The target is the chemotaxis protein CheW from Burkholderiales.

Target sequence: MKLAQGILCGSWALAFPFDWARQIVDSFELSPIPKAPIWLLGGANVDGNIVPVIDLRVYLGDSTASKTQHQRLLIGGLSATQSSADTTGDAIAIAFEGLPQQLGYEPQTLTYADVLPARLRELCVGVGKNAAGHEFLEIDAERLLAALSDELSRA

Starting minibinder sequence: GIDDLLAALRRAAPDELTESRVESLRTQLERIRSGEIKGIQARVVIFLFHDRYVDGGSPESAREIFDAQEALFADKPEVLAAVRRFRQ

The two are predicted to dock like this:
């Protein structure tokens, strides 16, 4: 059984590995970044770490493009535990609205990847269900970080 | 090094850089220099310096900060390229 943090990003229910994405921040000050793509909302100071704040809804091309005030951040990559010096990775904050769901699930193979937006398909490694039977798309943290970094370097 | 960049930032924005903010910036700069952060997070750290302290300052202050950043990251090609692109 895997553990995850589940959040809603526009029309998508996404699950992030719990050992990567444990912290939720309810209060933060967003600092805008000049010339940033629209999915990069800015930077925030989280426990002394300056992390990028990502609007995944916008990154994934969700048509609900009205500017919303994001109320919470899901922090990924600020683990207190390091696996080794060679595997240290960047941290990010994923802005979202509503309440997170802590999920325990058995991963299933994603059978409908063909109908997902290309950016989401690149990130998904599986699917899980919450206790109510609602599906959450399992997101690979390393793929997410690589995709965002590559997109920003091309700008 | 890092001390030169922090000194330049303090000269450009003396009222904004409290001791705790300086130590936070020092920590982030050390993590970029060591290679601990090198992707989107490193990029964001660099860009926040430019927005907050470079664009709001004098041309002399901006030049001083850019020169310190280029010296600090001379051996980090991707970070250096980002600094130089923003300097343009």
């Amino acid at each position: 059984m895997k553990l995850a943090q589940g959040i809603l990003c526009g029309s998508w229910a996404l699950a992030f590995p719990f050992d990567w994405a444990r912290q939720i921040v309810d209060s933060f000050e967003l600092s805008p970044i000049p010339k940033a793509p629209i999915w990069l909302l800015g930077g925030a100071n989280v426990d002394g770490n300056i992390v990028p704040v990502i609007d995944l809804r916008v990154y994934l091309g969700d048509s609900t493009a009205s500017k919303t005030q994001h109320q919470r951040l899901l922090i990924g990559g600020l683990s207190a535990t390091q696996s080794s010096a060679d595997t240290t990775g960047d941290a990010i904050a994923i802005a979202f609205e509503g309440l997170p769901q802590q999920l325990g699930y058995e991963p299933q193979t994603l059978t409908y990847a063909d109908v997902l937006p290309a950016r989401l398909r690149e990130l998904c490694v599986g699917v899980g269900k919450n206790a109510a039977g609602h599906e959450f798309l399992e997101i690979d943290a390393e793929r997410l970080l690589a995709a965002l970094s590559d997109e920003l370097s091309r700008a | 090094g890092i001390d030169d960049l922090l000194a330049a930032l303090r000269r450009a924005a003396p009222d904004e850089l409290t001791e705790s903010r300086v130590e936070s910036l020092r920590t982030q700069l050390e993590r970029i220099r060591s290679g601990e952060i090198k992707g989107i997070q490193a990029r964001v750290v660099i860009f926040l310096f430019h927005d907050r302290y470079v664009d709001g300052g004098s041309p002399e202050s901006a030049r001083e900060i850019f020169d310190a950043q280029e010296a600090l990251f001379a051996d980090k090609p991707e970070v250096l390229a980002a600094v130089r692109r923003f300097r343009q």

All structures and binding outcomes described here are computed predictions, and none has been measured.

## Round 1: A81R

In the prediction, A81R seems not to matter for binding. Position 81 lies in the binder's fifth helix, and neither the alanine nor the arginine keeps up a contact with CheW. A long, charged side chain offers new ways to interact, but this one finds no lasting partner on the target. The starting design remains the reference, the best design so far and the basis for the next mutation.

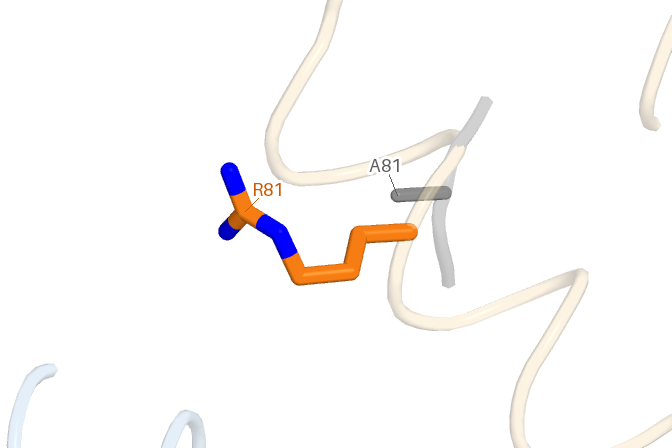
A81R, with the old side chain in gray and the new one in orange; target residues are blue in these close-ups, but none is near enough to appear here. In every panel, a dashed line is a polar contact in that particular model; the text counts only contacts that most of the models share.

## Round 2: I40K/Q41E

Consider I40K/Q41E, which is predicted to worsen binding greatly. Both positions lie in the binder's third helix. In the reference, I40 rests against the target's W39, P52 and L152, and its backbone forms a hydrogen bond with the target's D90. Binder Q41 hydrogen-bonds to the backbone of the target's I50 and A91 and lies against V51, P52, D90 and A91.

The model cannot place the double mutant on CheW with confidence. Lysine would bring a charge into a hydrophobic patch, while glutamate would lose glutamine's ability to donate side-chain hydrogen bonds and would sit near the target's acidic D90. Either could explain the loss, and this round does not separate them. Both are discarded.

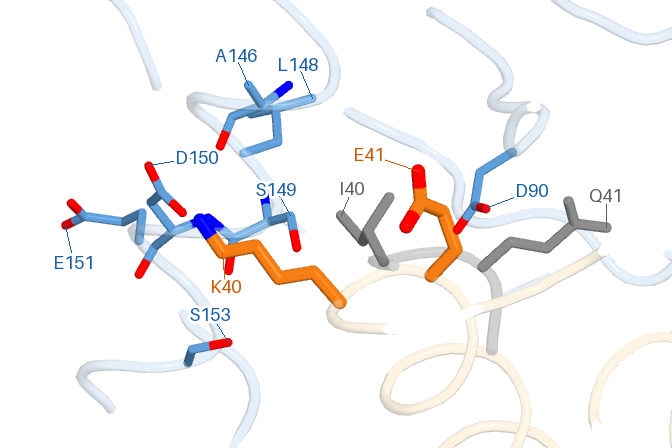
I40K/Q41E laid onto the earlier design's pose, with target residues including D90, L148, S149 and E151.

## Round 3: F86W

Per the model, F86W probably does little to alter affinity for the target. Binder F86, in a loop near the C-terminus, touches the target's P34. Tryptophan spreads farther along the same target loop, reaching I33 and K35 as well. The broader contact brings no clear gain, which suggests that this spot contributes little with either ring. The reference keeps F86.

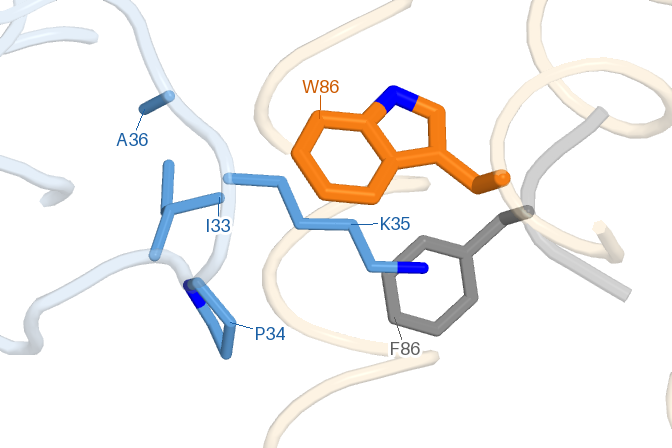
F86W beside the target's I33, P34, K35 and A36.

## Round 4: R43Q

When R43Q is introduced into the reference, predicted binding improves. Binder R43, in the third helix, lies against the target's L152 and hydrogen-bonds to its backbone. Glutamine keeps the contact with L152 but directs its hydrogen bonds to S149 and S153, on the same target helix. A neutral amide can both donate and accept hydrogen bonds, which plausibly suits these serine hydroxyls.

Other binder residues also engage that helix: I40 now touches S149, E78 hydrogen-bonds to it, and F47 meets L152. Meanwhile, binder F86 loses contact with the target's P34. The shorter side chain may let the binder settle more snugly against the helix. R43Q is carried forward in the new reference.

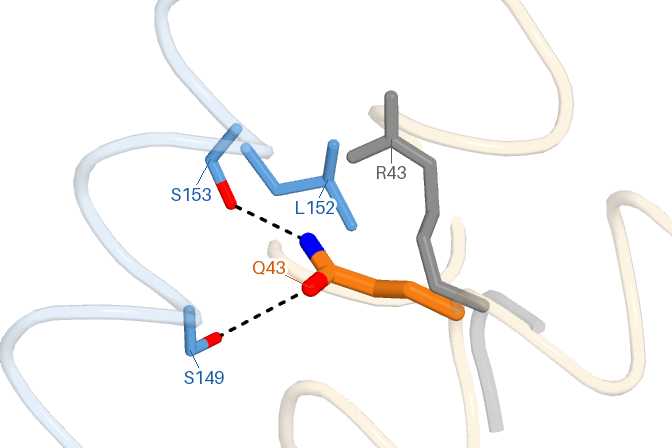
R43Q with the target's S149, L152 and S153.

## Round 5: I40H

I40H seems, by the model's estimate, to hurt binding severely. Binder I40 now occupies a largely hydrophobic pocket lined by the target's W39, P52, L148, S149 and L152. With histidine there, no reliable bound arrangement emerges. A flat ring with polar nitrogens is probably a poor substitute for a branched hydrocarbon in this space. Because the mutation comes alone, it shows that changing position 40 is enough to upset the modelled complex. I40 stays.

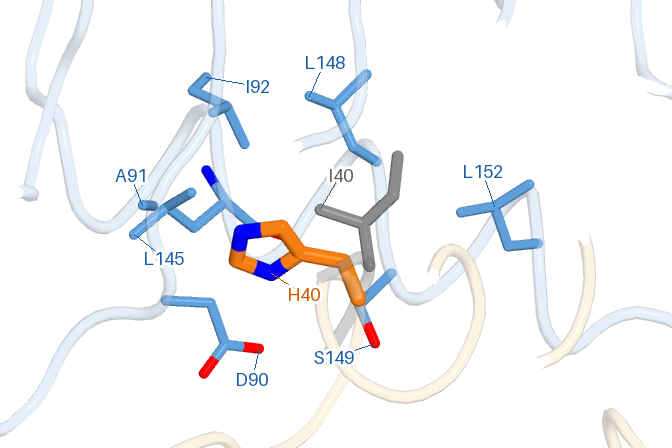
I40H among target residues including D90, I92, L145, L148 and L152.

## Round 6: E36Y/G39R

Consider E36Y/G39R, which is expected to make binding much worse. Both positions belong to the binder loop leading into the third helix. In the reference, E36 touches the target's T87, and the backbone of G39 hydrogen-bonds to the target's D90. The variant's position on CheW is too uncertain to describe its contacts.

Glycine permits backbone angles and close approaches that other residues do not, so arginine may distort or crowd the loop, even with an acidic target residue nearby. The bulky tyrosine could also be responsible. Neither mutation is kept.

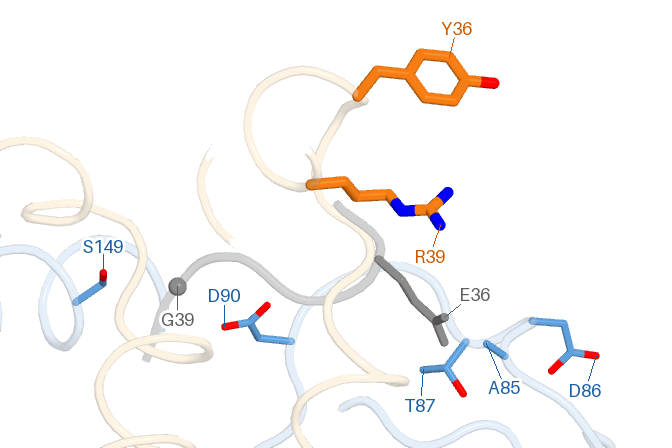
E36Y/G39R laid onto the earlier design's pose, near the target's A85, D86, T87, D90 and S149.

## Round 7: V45I/F47L

Per the model, V45I/F47L probably boosts affinity for the target by a large margin. Both residues sit in the binder's third helix, and both keep their partners. Position 45 lies against the target's I50, and position 47 against the target's I33 and L152. Isoleucine adds a carbon at the first site, while leucine replaces a rigid aromatic ring with a smaller aliphatic group at the second. A better fit between hydrophobic surfaces is a reasonable inference, though neither mutation can be credited alone.

The surrounding contacts shift too. Binder K38 and G39 give up their backbone hydrogen bonds to the target's D90, and K38 bonds to the backbone of the target's G89 instead. Binder R31 loses its bond to the target's N49, and binder Q43 settles against the target's S149. The lost bonds are evidently dispensable in this arrangement. Both mutations enter the reference.

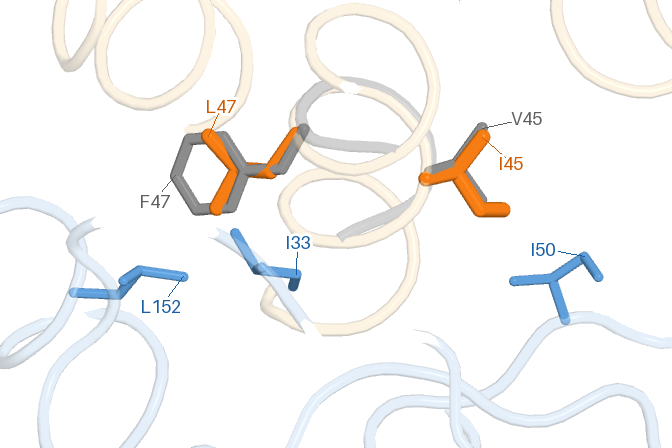
V45I/F47L with the target's I33, I50 and L152.

## Round 8: E36R/I40H

When E36R/I40H is introduced into the reference, computed binding is weakened. Binder position 36 only grazes the target's G89, whether it holds glutamate or arginine. Histidine at 40 is accommodated this time, keeping the isoleucine's partners and also reaching the target's I54.

Farther along the binder helix, however, V44 loses the target's I33 and L47 loses the target's L152, although Q43 gains a bond to the backbone of the target's S149. The ring may enter the pocket at the expense of neighboring hydrophobic contacts. Round 5 makes histidine the likelier cause, but a contribution from E36R cannot be excluded. The reference is unchanged.

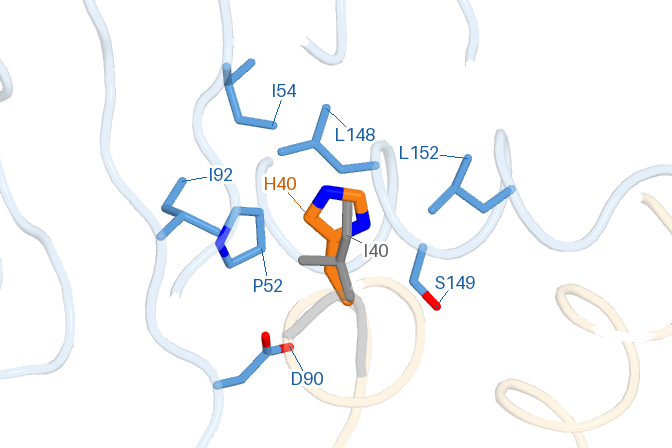
I40H surrounded by target residues including P52, I54, I92, L148 and L152.

## Round 9: Q28Y

Q28Y seems to make little difference to modelled binding. In the current reference, Q28, in the binder's second helix, has no persistent contact with CheW. Tyrosine reaches the target's I50 and hydrogen-bonds to the backbone of both G48 and I50. Elsewhere, binder R85 gains a bond to the backbone of the target's A155.

These additions look useful, and the contacts do not explain why they bring no clear benefit. One possibility is that the new hydrogen bonds merely replace equally good ones with water. Q28 is retained.

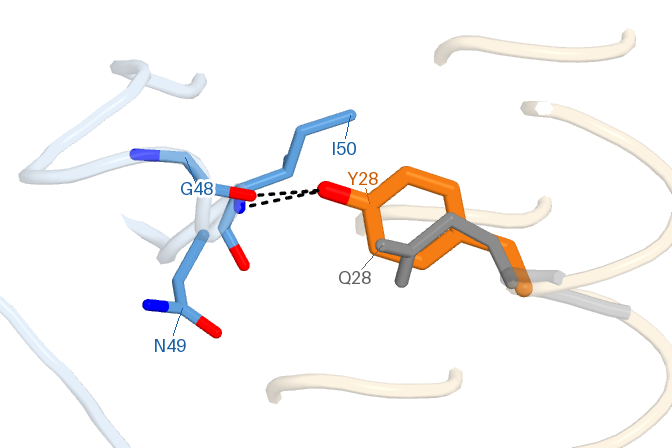
Q28Y next to the target's G48, N49 and I50.

## Round 10: F49M

Consider F49M, which is predicted to improve binding. Position 49 is in the binder's third helix, but neither phenylalanine nor methionine makes a sustained contact with the target, so the contacts offer no explanation. Flexible methionine might change how this helix fits against the rest of the binder, and hence how it presents its other side chains, but that is conjecture. F49M becomes part of the reference.

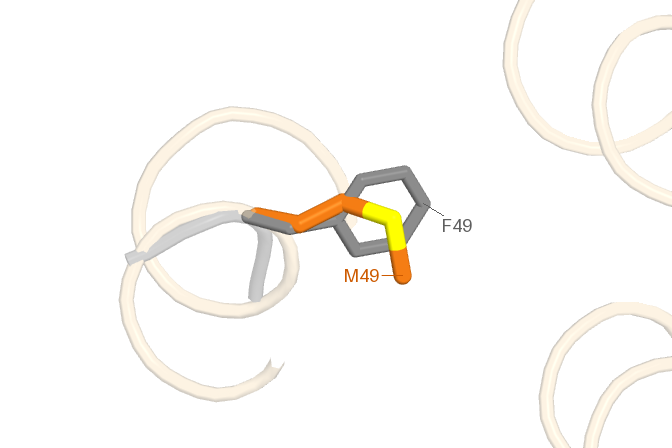
F49M, with no target residue close enough to be drawn.

## Round 11: I40H

Per the model, I40H probably lowers affinity sharply in this updated reference. The histidine keeps the target's P52 and S149 as neighbors but loses W39, L148 and L152. It instead touches the target's L145 and D90 and hydrogen-bonds to the backbone of A91, while its own backbone bonds to D90. Binder F86 picks up the target's K35, and binder R85 loses its bond to that residue's backbone.

The new polar contacts apparently cannot make up for the hydrophobic fit of isoleucine. Histidine behaves differently in rounds 5, 8 and 11, yet each variant containing it is predicted to bind less well. The reference keeps I40.

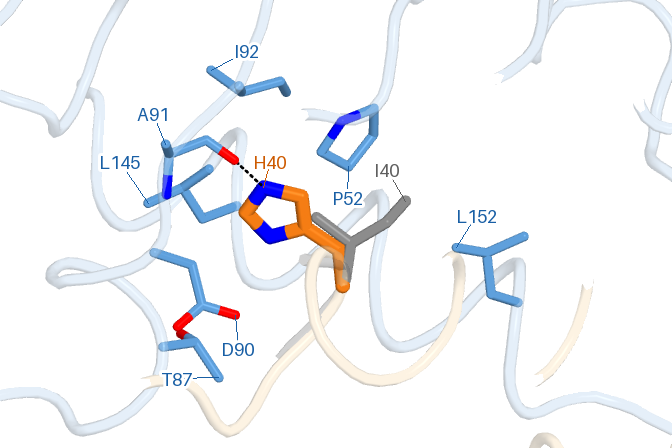
I40H with target residues including P52, D90, A91, L145 and L152.

## Round 12: E23R/Q28Y

When E23R/Q28Y is introduced into the reference, predicted binding is left essentially unchanged. Both positions are in the binder's second helix. Residue 23 has no regular target partner before or after its charge is reversed. Q28 only brushes the target's I50, whereas tyrosine again rests on it and bonds to the backbone of the target's G48 and I50.

Near the binder's C-terminus, F86 gains contact with the target's K35 and A36, while R85 loses its bond to K35. As in round 9, the tyrosine's extra contacts come with no clear advantage, and neither mutation is adopted.

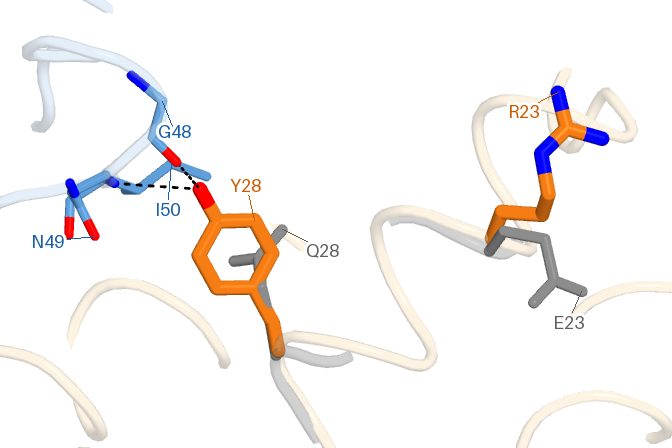
E23R/Q28Y, with the target's G48, N49 and I50.

## Round 13: Q41F/L47F

In the prediction, Q41F/L47F seems to hurt binding badly. Binder Q41 hydrogen-bonds to the backbone of the target's I50 and A91 and fits against P52, D90 and A91. Binder L47 touches the target's I33 and L152. With phenylalanine at both positions, the model finds no convincing way to dock the binder.

A ring at 41 cannot reproduce the amide's hydrogen bonds and may be too bulky for the site. Earlier designs dock with F47, which points toward Q41F as the main cause, although L47F also undoes part of the favorable pair from round 7. Both mutations are dropped.

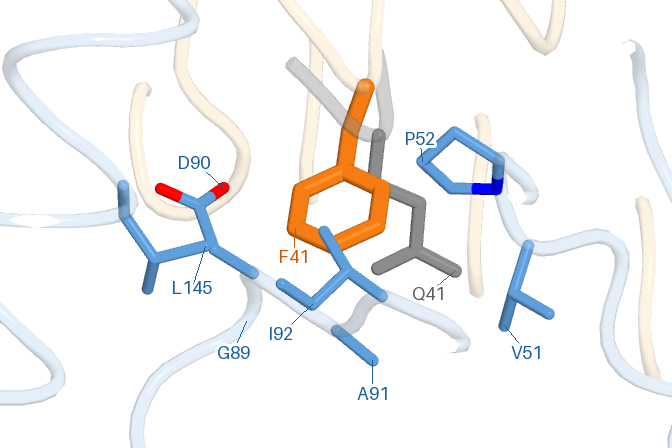
Q41F among target residues including V51, P52, D90, A91 and I92.

## Round 14: Q43K

Consider Q43K, which is computed to worsen binding. Like glutamine, lysine hydrogen-bonds to the target's S149 and S153 and touches L152, and it adds a bond to the backbone of S149. However, it no longer lies snugly against S149. Binder I40 also loses the target's L152, binder A81 loses S153, and binder R85 loses its bond to K35, while binder F86 gains contact with K35 and L152.

Arginine and lysine have now both fared worse than glutamine here. The likely lesson is that a long, positively charged side chain fits this part of the target helix less well than a shorter, neutral one, even when it reaches the same serines. Q43 stays.

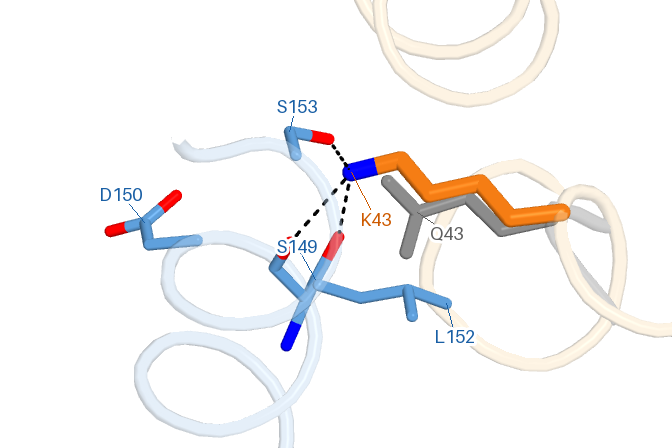
Q43K alongside the target's S149, D150, L152 and S153.

## Round 15: K38Q

Per the model, K38Q probably leaves affinity for the target about where it is. K38, in the binder loop before the third helix, touches the target's G89. With glutamine, that contact gives way to a hydrogen bond from the binder's backbone to the target's D90, and binder I40 loses touch with the target's W39. A backbone bond needs no particular side chain, and the lysine's charge does not appear essential. The mutation is not carried forward.

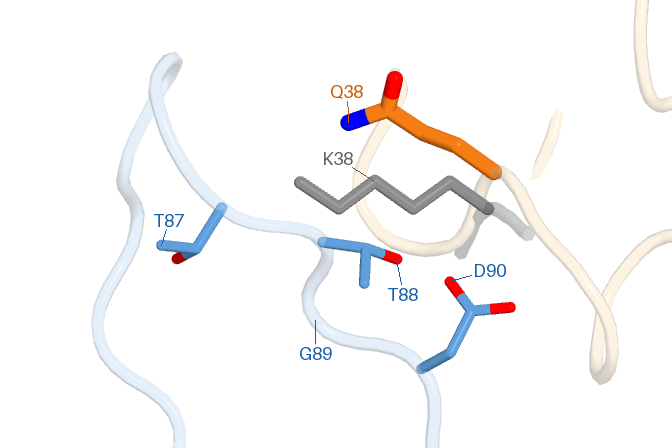
K38Q near the target's T87, T88, G89 and D90.

## What the predictions favor against CheW

The best design is the reference established in round 10, carrying R43Q/V45I/F47L/F49M. It is predicted to bind far better than the starting design, and its interface is modelled with confidence.

Final sequence: GIDDLLAALRRAAPDELTESRVESLRTQLERIRSGEIKGIQAQVIILLMHDRYVDGGSPESAREIFDAQEALFADKPEVLAAVRRFRQ

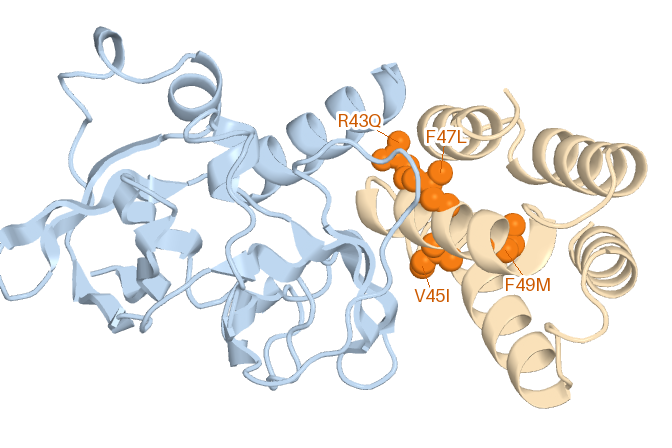
The whole final complex, with the target in pale blue, the binder in pale orange and the side chains that differ from the start as orange spheres.

The predictions favor an interface carried by the binder's third helix. Position 40 calls for a branched hydrophobic side chain, isoleucine, in the pocket formed by the target's W39, P52, L148 and L152. Glutamine suits position 41, where it bonds to the backbone of the target's I50 and A91, and position 43, where it meets the target's S149 and S153. Aliphatic side chains continue the interface: binder V44 against the target's I33, L40 and P52, and the jointly favored I45 and L47 against the target's I50 and its I33 and L152, respectively. Methionine is preferred to phenylalanine at binder position 49, although it makes no steady contact with CheW.

Binder L48, D51, A81 and R85 extend the contact to the target's S31–P37 loop and the helix bearing L152 and S153. The mutations tried at binder positions 23, 28, 38, 81 and 86 bring little predicted change, even when they add contacts.

The clearest things to avoid are histidine at binder position 40 and long, positively charged side chains at 43. Lysine at 40, glutamate or phenylalanine at 41, and bulky replacements at 36 and 39 are also suspect, though they appear only in paired mutations. Overall, the predictions favor a close aliphatic fit and well-placed neutral amides over added bulk or charge.